# Mutating an antibody Fv against a phage VRR-NUC domain protein

The target was a VRR-NUC domain containing protein from an uncultured Caudovirales phage: MEMTESEFKDIIIAVAKRYGWLIHHDLPAQNSRGRWGTHIQGDVGFPDLVLLHPVSGKLYIVELKSDKGKLTPGQKRWMMAFENAGIYNTVLKPNDMEYALYLLTNHQI

The starting Fv, numbered sequentially along each chain: VH: QVQLVETGGGLVQPGGSLRLSCEASEINFDLLTLTWVRQAPGKGLEWVSLISPLGKTFLSDSLKGRFTVSRDNSKNTMNLEMNSLRAGDTAVYYCARRLGTNSPIIAVWGQGTTVTVSS VL: AIQLTQSPSSLSASVGDRVTITCQATHDIDDDLNWYQQKPGKAPKLLIYDSDFLMTGVPSRFSGSGFGTTFTFTISSLQPEDIATYFCHQVYNGKSIFGPGTKVEIK

In silico complex, binder last:
């Protein structure tokens, strides 16, 4: 069974909200002609999710992909820049679900 | 800003054992996907093993049965247990961070620790 | 399993020369090929990932190209500090594969 990127994202966001994470992500919006797009200012390819837990202080920059999805050039640029800045960032796919859920639920010690 | 430091290298006799450790200076150690790569004198790079954040391990087929990779998140270390050592295992052993569990990129390397197997 | 080969195994060139190294994969790997530089006694350093994307801080004289099974790495004007061995590299399903390396020296 193949999960879409959108289905995976919905699961991750739902779990993150349940476990107290502050979440930032862009949602697609319809324009006046009913077409979907994401409106941004700045460089394209910013990671899908910023997750900050206000209690533990953990900050994760996360790109979500389907199992067969690949990073775009813009996404690669952003992720390598975060790496150079020393900011934890990662790519998660549905095959990483067990790890993704662990990451979101084991923020308290 | 992640820094990786290998320790545990040294001189060992054939048939002996040695344990290498890789310590990360990162408070998010439990999130790192980590790998061992070795390089024999005058030779190319050879991948040895990988361990995921949740402890799933991968090992080079030629080293199965002799080497074991593990991690101890309470000590921020990844370990490589090497048994039945042979002269061909003489190398500099590097630990390195792979960017994500399913990412193709090795982004950060340690400085390496030298293992010498000789009589 | 994917195997990588490189040519040449070594080369010697003058400062200012253009240097080209080729890497071949036994199977189509799209653009999933990286290039590492290793200077004597040092850890490898990632220069290029996914065929043609330069890491931040890597001089623009370095470049890469290729898709599928054949990839090239180029130094447009060789400098003394570029003396190193260069490895192509691929990660597949948790495993890391390196090419045999190309040693670059100055005449």
């Amino acid at each position: 069974m193949e999960m879409t990127e959108s289905e995976f994202k919905d699961i991750i966001i739902a779990v993150a909200k349940r476990y107290g994470w502050l979440i930032h992500h862009d949602l697609p919006a319809q324009n006046s002609r009913g077409r979907w797009g994401t409106h941004i200012q700045g460089d394209v390819g910013f990671p899908d999710l910023v997750l900050l837990h206000p209690v533990s202080g953990k900050l994760y920059i996360v790109e979500l992909k389907s199992d067969k999805g690949k990073l775009t050039p813009g996404q690669k640029r952003w992720m390598m820049a975060f790496e150079n800045a020393g900011i934890y960032n990662t790519v998660l796919k549905p095959n990483d679900m067990e790890y993704a859920l662990y990451l979101l639920t084991n923020h308290q010690i | 800003q992640v820094q990786l430091v290998e320790t545990g290298g040294g001189l060992v006799q054939p048939g002996g054992s040695l344990r290498l450790s890789c310590e990360a200076s990162e408070i998010n150690f439990d999130l790192l996907t980590l790998t061992w790569v070795r390089q024999a004198p005058g030779k190319g790079l050879e991948w040895v093993s990988l361990i995921s954040p949740l402890g799933k391990t991968f090992l080079s087929d030629s080293l199965k049965g002799r080497f074991t990779v593990s991690r101890d998140n309470s000590k921020n270390t990844m370990n490589l247990e090497m048994n039945s050592l042979r002269a061909g295992d003489t190398a500099v052993y590097y630990c390195a961070r792979r960017l994500g569990t399913n990412s193709p990129i090795i982004a950060v390397w340690g400085q390496g620790t030298t293992v010498t197997v000789s009589s | 399993a994917i195997q990588l080969t490189q040519s040449p195994s070594s080369l010697s060139a003058s400062v200012g020369d253009r240097v080209t190294i080729t890497c071949q994969a036994t199977h189509d790997i799209d653009d999933d090929l990286n290039w590492y530089q290793q200077k004597p006694g040092k850890a490898p350093k990632l220069l290029i990932y996914d065929s043609d994307f330069l890491m931040t801080g890597v001089p623009s004289r370095f470049s890469g190209s290729g898709f599928g099974t054949t990839f090239t790495f180029t130094i447009s004007s060789l400098q003394p500090e570029d003396i190193a061995t260069y490895f192509c590299h691929q990660v597949y399903n948790g495993k890391s594969i390196f090419g045999p390396g190309t040693k670059v020296e100055i005449k």

All structures and binding outcomes here were computed, and none was measured.

## Step 1: light D30E/D32E/F53D

Light D30 and D32 in CDR-L1 formed salt bridges with target K70, and light F53 in CDR-L2 lay against target R77. Placed in the starting design, these mutations seemed unfavorable to predicted binding, and they were dropped. No reliable pose emerged. Longer acids may have fitted K70 poorly, or the aromatic ring may have been missed.

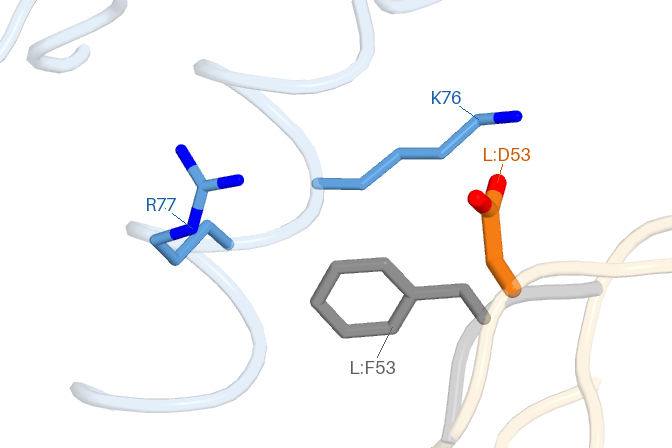
Light F53D overlaid on the earlier pose near target K76 and R77, with the old side chain gray, the new one orange and target residues blue. Here and below, any dashes link polar atoms that lie close in one sampled model; the text follows the consensus of the predictions, so the two can differ.

## Step 2: heavy T101W

Heavy T101 in CDR-H3 only grazed target D96. With tryptophan there, the Fv was predicted to bind far more strongly, and it became the working design.

W101 packed against target D96 and Y99, hydrogen-bonded to D96 and made a backbone hydrogen bond with target T90. The pose shifted, trading several hydrogen bonds for one between heavy D30 and target Y102. The indole probably suited this spot because it offered both a broad face and a hydrogen-bond donor.

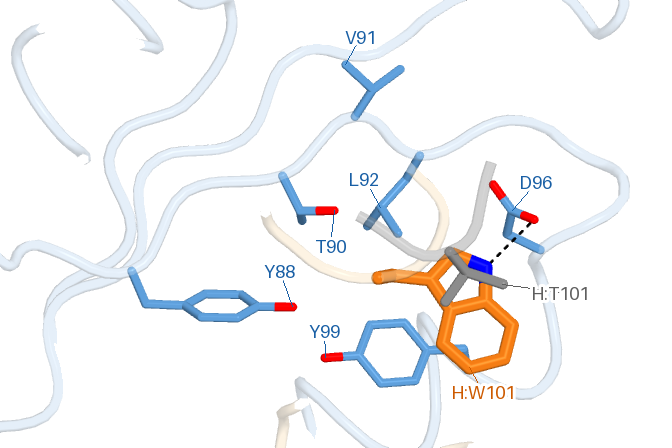
Heavy T101W with target Y88, T90, V91, L92, D96 and Y99.

## Step 3: heavy L31R/L99I, light Y49T

Heavy L31 in CDR-H1 nestled among target Y60, Y88, Y102 and L103. Heavy L99 touched target M80 and E83, and light framework Y49 touched target K76 and M80. A quick pass suggested these mutations would hurt binding badly, so the working design stayed. The complex could not be placed with confidence. Putting a charge into that hydrophobic cluster was a likely problem, though it was not tested alone.

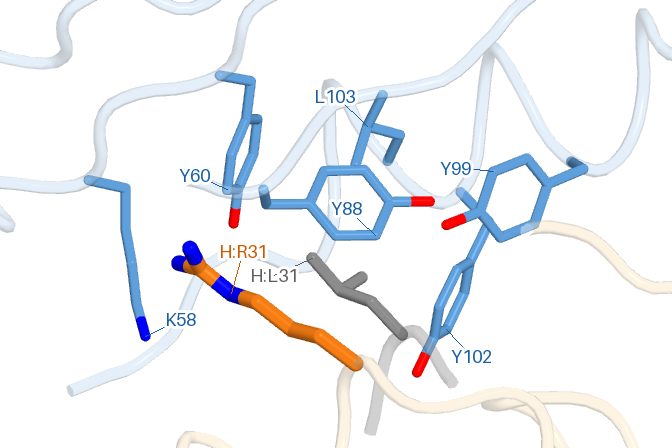
Heavy L31R overlaid on the earlier pose among target K58, Y60, Y88, Y99, Y102 and L103.

## Step 4: heavy L54R/W101V, light Y49R

Heavy L54 in CDR-H2 rested on target E98, Y99 and Y102, heavy W101 on target D96 and Y99, and light Y49 on target K76 and M80. Predicted binding deteriorated sharply after these mutations, which were discarded. There was no trustworthy pose to inspect, but valine lacked the indole's reach and donor, and arginine at light 49 may have repelled K76.

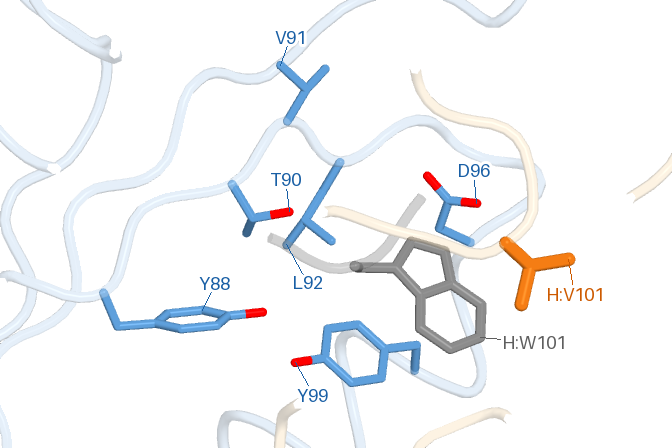
Heavy W101V overlaid on the earlier pose near target Y88, T90, V91, L92, D96 and Y99.

## Step 5: heavy L31N/P53S/I105V, light D31I

Heavy L31 filled the tyrosine-rich patch, heavy P53 touched target Y99, and light D31 paired with target K70. Heavy I105 had no stable contact. In the model, this set appeared highly unfavorable to binding and was not kept. The pose was again uncertain. Making two nonpolar contacts polar while removing a salt-bridge partner probably cost too much at once.

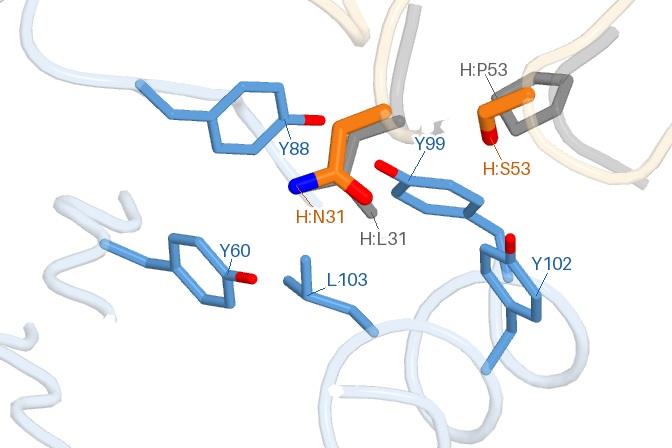
Heavy L31N/P53S overlaid on the earlier pose near target Y60, Y88, Y99, Y102 and L103.

## Step 6: heavy P53L/R97K/G100A/I105V

Heavy P53 lay on target Y99, heavy R97 formed a salt bridge with target E83, heavy G100 skimmed target Y88, N89 and T90, and heavy I105 made no lasting contact. This variant was predicted to bind much more weakly than the working design and was set aside.

L53 reached both Y99 and target Y102, K97 kept the salt bridge, and A100 brushed T90 and target V91. However, heavy D30, L31 and W101 all lost backbone hydrogen bonds to the target, suggesting the loops sat less well.

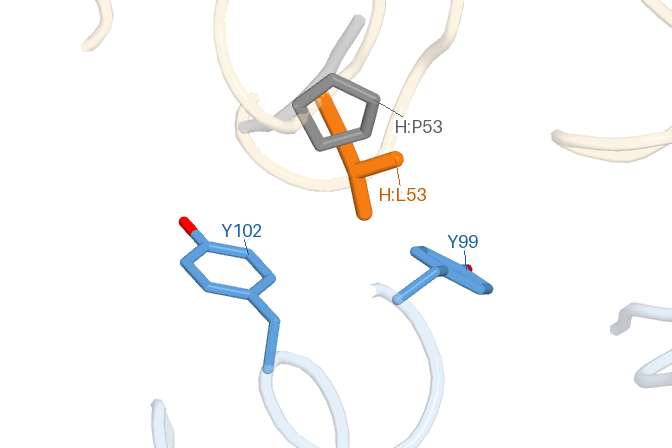
Heavy P53L beside target Y99 and Y102.

## Step 7: heavy D30H/G100Y, light S96T

Heavy D30 made a backbone hydrogen bond with target Y102, heavy G100 hardly touched the target, and light S96 had no steady partner. On a quick computed pass, the trio looked about binding-neutral, and it was not adopted.

H30 kept the bond and packed on Y102, while Y100 covered target T90 and V91. Heavy L54 lost target Y99 and light F53 lost target P73, so gains and losses may have cancelled.

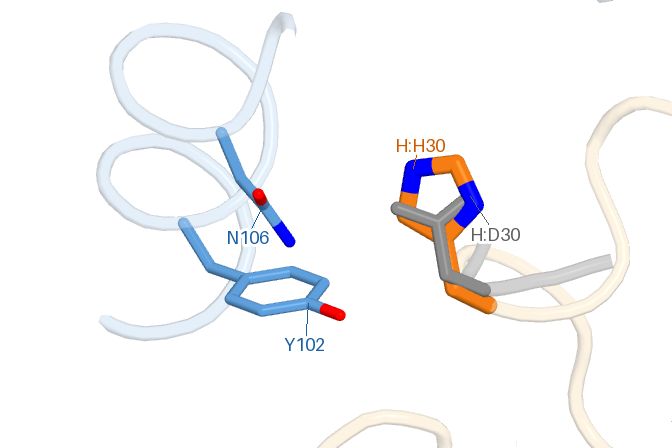
Heavy D30H beside target Y102 and N106.

## Step 8: heavy N28A/G55D/F58Y/R98N

Of these four, only heavy N28 in CDR-H1 had a steady contact, a hydrogen bond to target K58. Modelled binding declined, and the working design was unchanged.

None of the new residues engaged the target, and the backbone hydrogen bonds of heavy D30 and L31 disappeared. Alanine could not bond to K58, which may explain part of the loss.

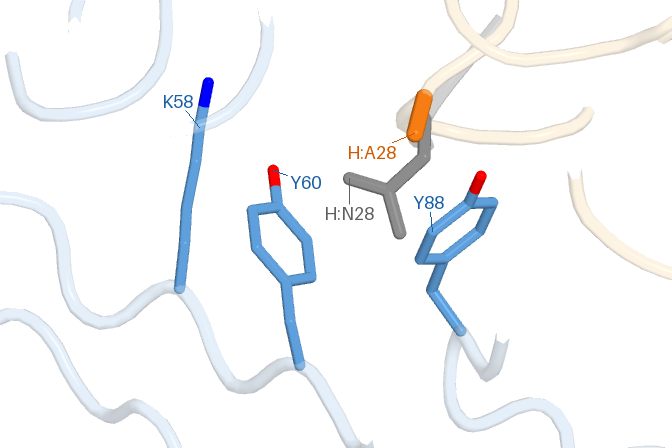
Heavy N28A near target K58, Y60 and Y88.

## Step 9: heavy D30N

This mutation swapped acid for amide at heavy D30, which had a backbone hydrogen bond with target Y102. It seemed strongly unfavorable to predicted binding and was rejected.

N30 still hydrogen-bonded to Y102, though the backbone bond was gone, and heavy W101 lost its packing on target D96 and Y99 and its bond to target T90. The local contacts did not explain so large an effect. Charge alone was an incomplete answer, since histidine had been tolerated in step 7.

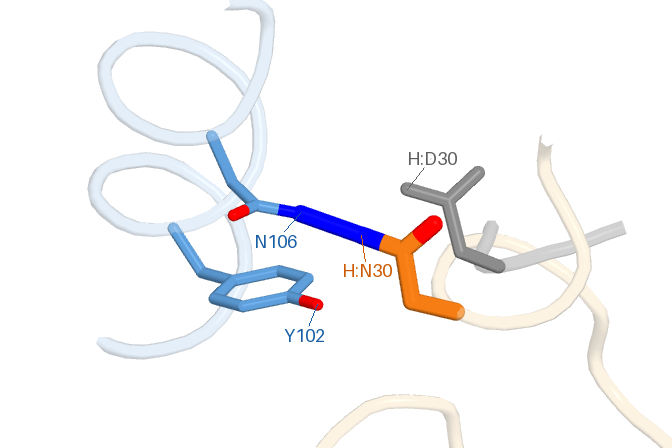
Heavy D30N beside target Y102 and N106.

## Step 10: heavy L54N

Heavy L54 spanned target E98, Y99 and Y102 along a helix. The asparagine variant was expected to bind more weakly than the working design, so leucine stayed.

N54 touched only Y102, and heavy L31 lost its packing on Y102 and its backbone bond with Y99. This surface apparently preferred a nonpolar side chain, which may also have helped seat CDR-H1.

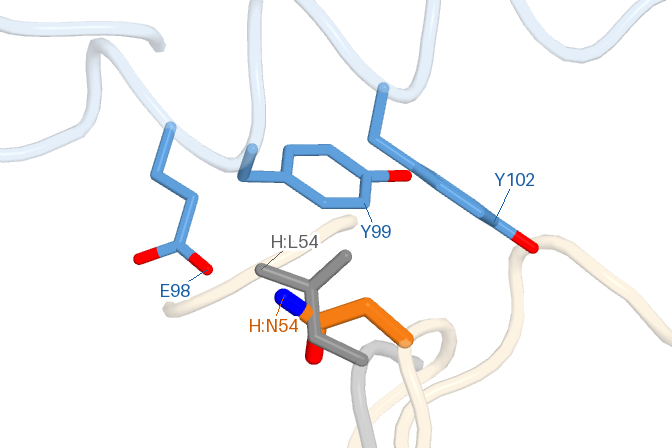
Heavy L54N with target E98, Y99 and Y102.

## Step 11: heavy D30E/R97T/N102E, light Y49G

Heavy D30 bonded to target Y102, heavy R97 paired with target E83, heavy N102 brushed target D96, and light Y49 covered target K76 and M80. At a quick look, the prediction was that these mutations hurt binding greatly, and they were abandoned.

E30 kept the backbone bond and added a salt bridge to target K58. But T97 lost E83, G49 scarcely reached M80, and E102 put a negative charge beside D96, which heavy W101 no longer packed against. Those changes probably outweighed the new pair.

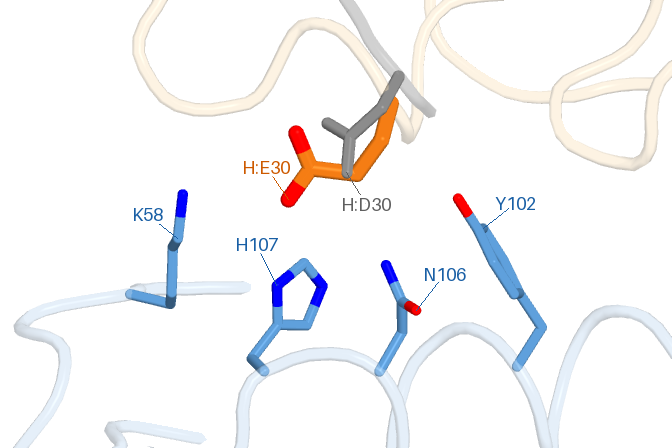
Heavy D30E with target K58, Y102, N106 and H107.

## Step 12: heavy I105T

Heavy I105 in CDR-H3 had no persistent target contact. Predicted binding remained comparable with threonine, and the working design kept isoleucine.

T105 did not engage the target either. Light T56 gained a hydrogen bond to target N84 while light F53 lost target P73. Position 105 probably contributed little to the interface.

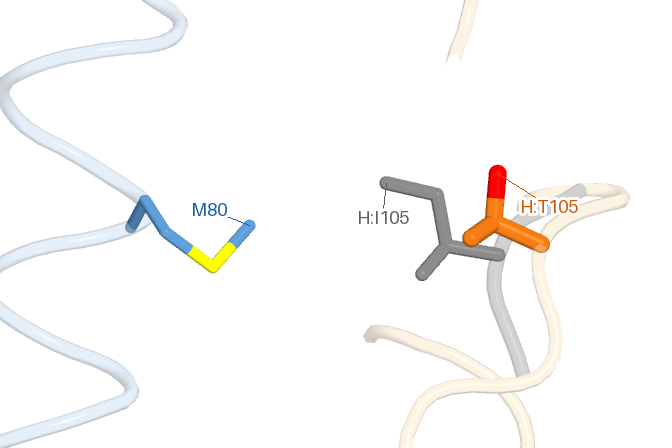
Heavy I105T near target M80.

## Step 13: heavy N28E/S52N/G100Y/I105V

Heavy N28 hydrogen-bonded to target K58, heavy G100 skimmed target Y88, N89 and T90, and heavy S52 and I105 had no steady contacts. Together the mutations appeared favorable to predicted binding, and all four entered the working design.

E28 formed a salt bridge with K58 and packed on it and on target Y60, while Y100 lay on T90 and target V91. N52 and V105 stayed out of contact. Heavy N102 bonded to target D96 again, though heavy W101 lost its T90 bond. The new charge pair and added packing were plausible contributors, but neither was isolated.

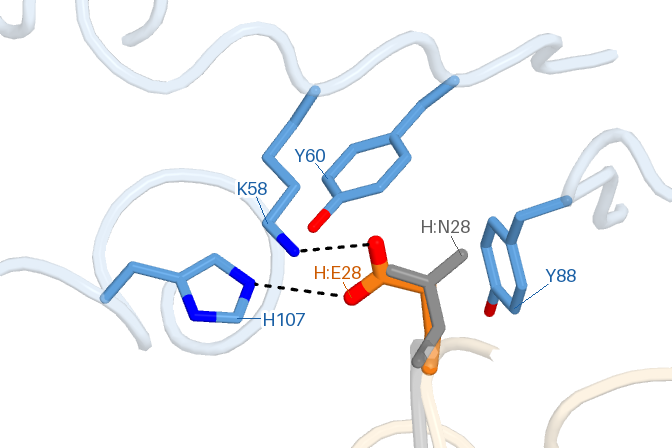
Heavy N28E with target K58, Y60, Y88 and H107.

## Step 14: heavy D30E/L32R, light S51A

Heavy D30 now bonded to both target Y102 and N106, whereas heavy L32 and light S51 had no regular partner. This variant was predicted to bind more strongly and became the working design.

E30 kept both bonds and packed on N106, R32 packed on target Y88, and A51 made no steady contact. Heavy E28 added a hydrogen bond to target Y60 and packing on Y88. A closer CDR-H1 fit seemingly outweighed heavy E26 approaching the like-charged target E83. D30E had also been in step 11, so its effect could not be read apart from its companions.

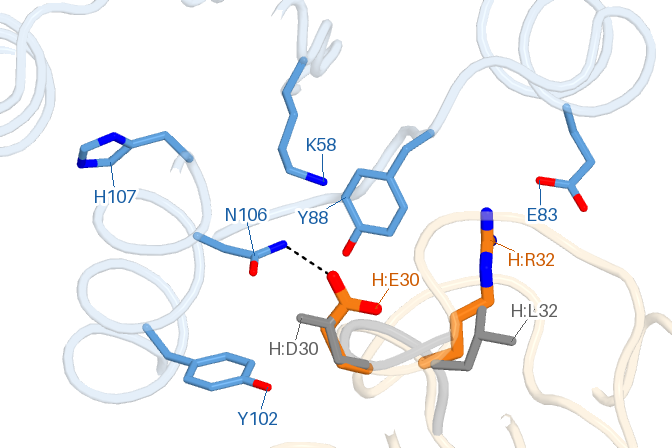
Heavy D30E/L32R with target K58, E83, Y88, Y102, N106 and H107.

## Step 15: heavy I27L/R97M/L99I, light Y49K

Heavy I27 and L99 grazed target G86 and E83 respectively, heavy R97 paired with E83, and light Y49 lay on target K76. A quick pass predicted that this set would do binding considerable harm, and it was not carried forward.

L27 and M97 had no steady contacts, I99 packed on E83, and K49 sat against K76, lysine on lysine. Heavy R32 took over the E83 salt bridge, but heavy E28 lost its bonds to target K58 and Y60. Removing R97 may have drawn CDR-H1 out of place.

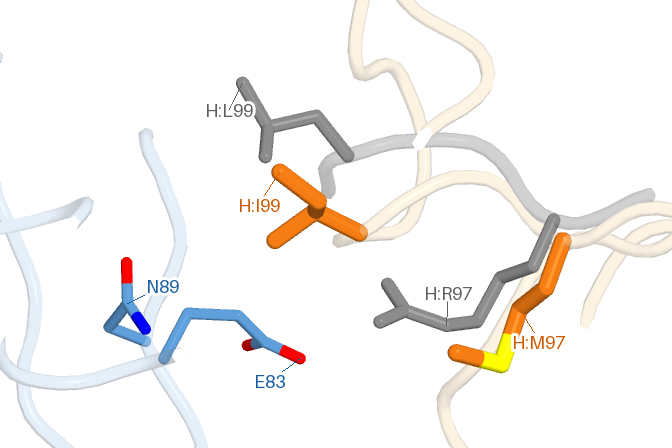
Heavy L99I/R97M near target E83 and N89.

## What the predictions favor against this target

The best design came from step 14, carried heavy N28E/D30E/L32R/S52N/G100Y/T101W/I105V and light S51A, and was predicted to bind far better than the start, with a confidently modelled interface: VH: QVQLVETGGGLVQPGGSLRLSCEASEIEFELRTLTWVRQAPGKGLEWVSLINPLGKTFLSDSLKGRFTVSRDNSKNTMNLEMNSLRAGDTAVYYCARRLYWNSPVIAVWGQGTTVTVSS VL: AIQLTQSPSSLSASVGDRVTITCQATHDIDDDLNWYQQKPGKAPKLLIYDADFLMTGVPSRFSGSGFGTTFTFTISSLQPEDIATYFCHQVYNGKSIFGPGTKVEIK

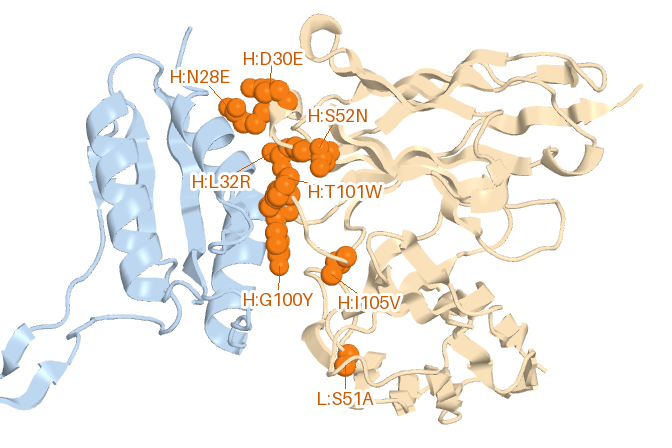
The final complex, with the target pale blue, the binder pale orange and side chains that differ from the start as orange spheres.

The predictions favored tryptophan at heavy 101 against target D96 and Y99, and nonpolar side chains at heavy 31, 53 and 54 (leucine, proline and leucine) over target Y60, Y88, Y99, Y102 and L103. Single mutations backed W101 and L54. The best design also placed heavy Y100 on target T90 and V91, and heavy R32 on Y88.

Around that core, the models favored complementary charges: heavy E28 for target K58, heavy R97 for target E83, light D30, D31 and D32 for target K70, and light D50 for target K76. Light Y49, F53 and M55 covered the target's K76 to M80 helix.

The predictions argued against asparagine at heavy 30 or 54. Polar residues at heavy 31, an acid at heavy 102 beside target D96, and any replacement tried for heavy R97 or light Y49 also looked best avoided, although those were only tested in combinations.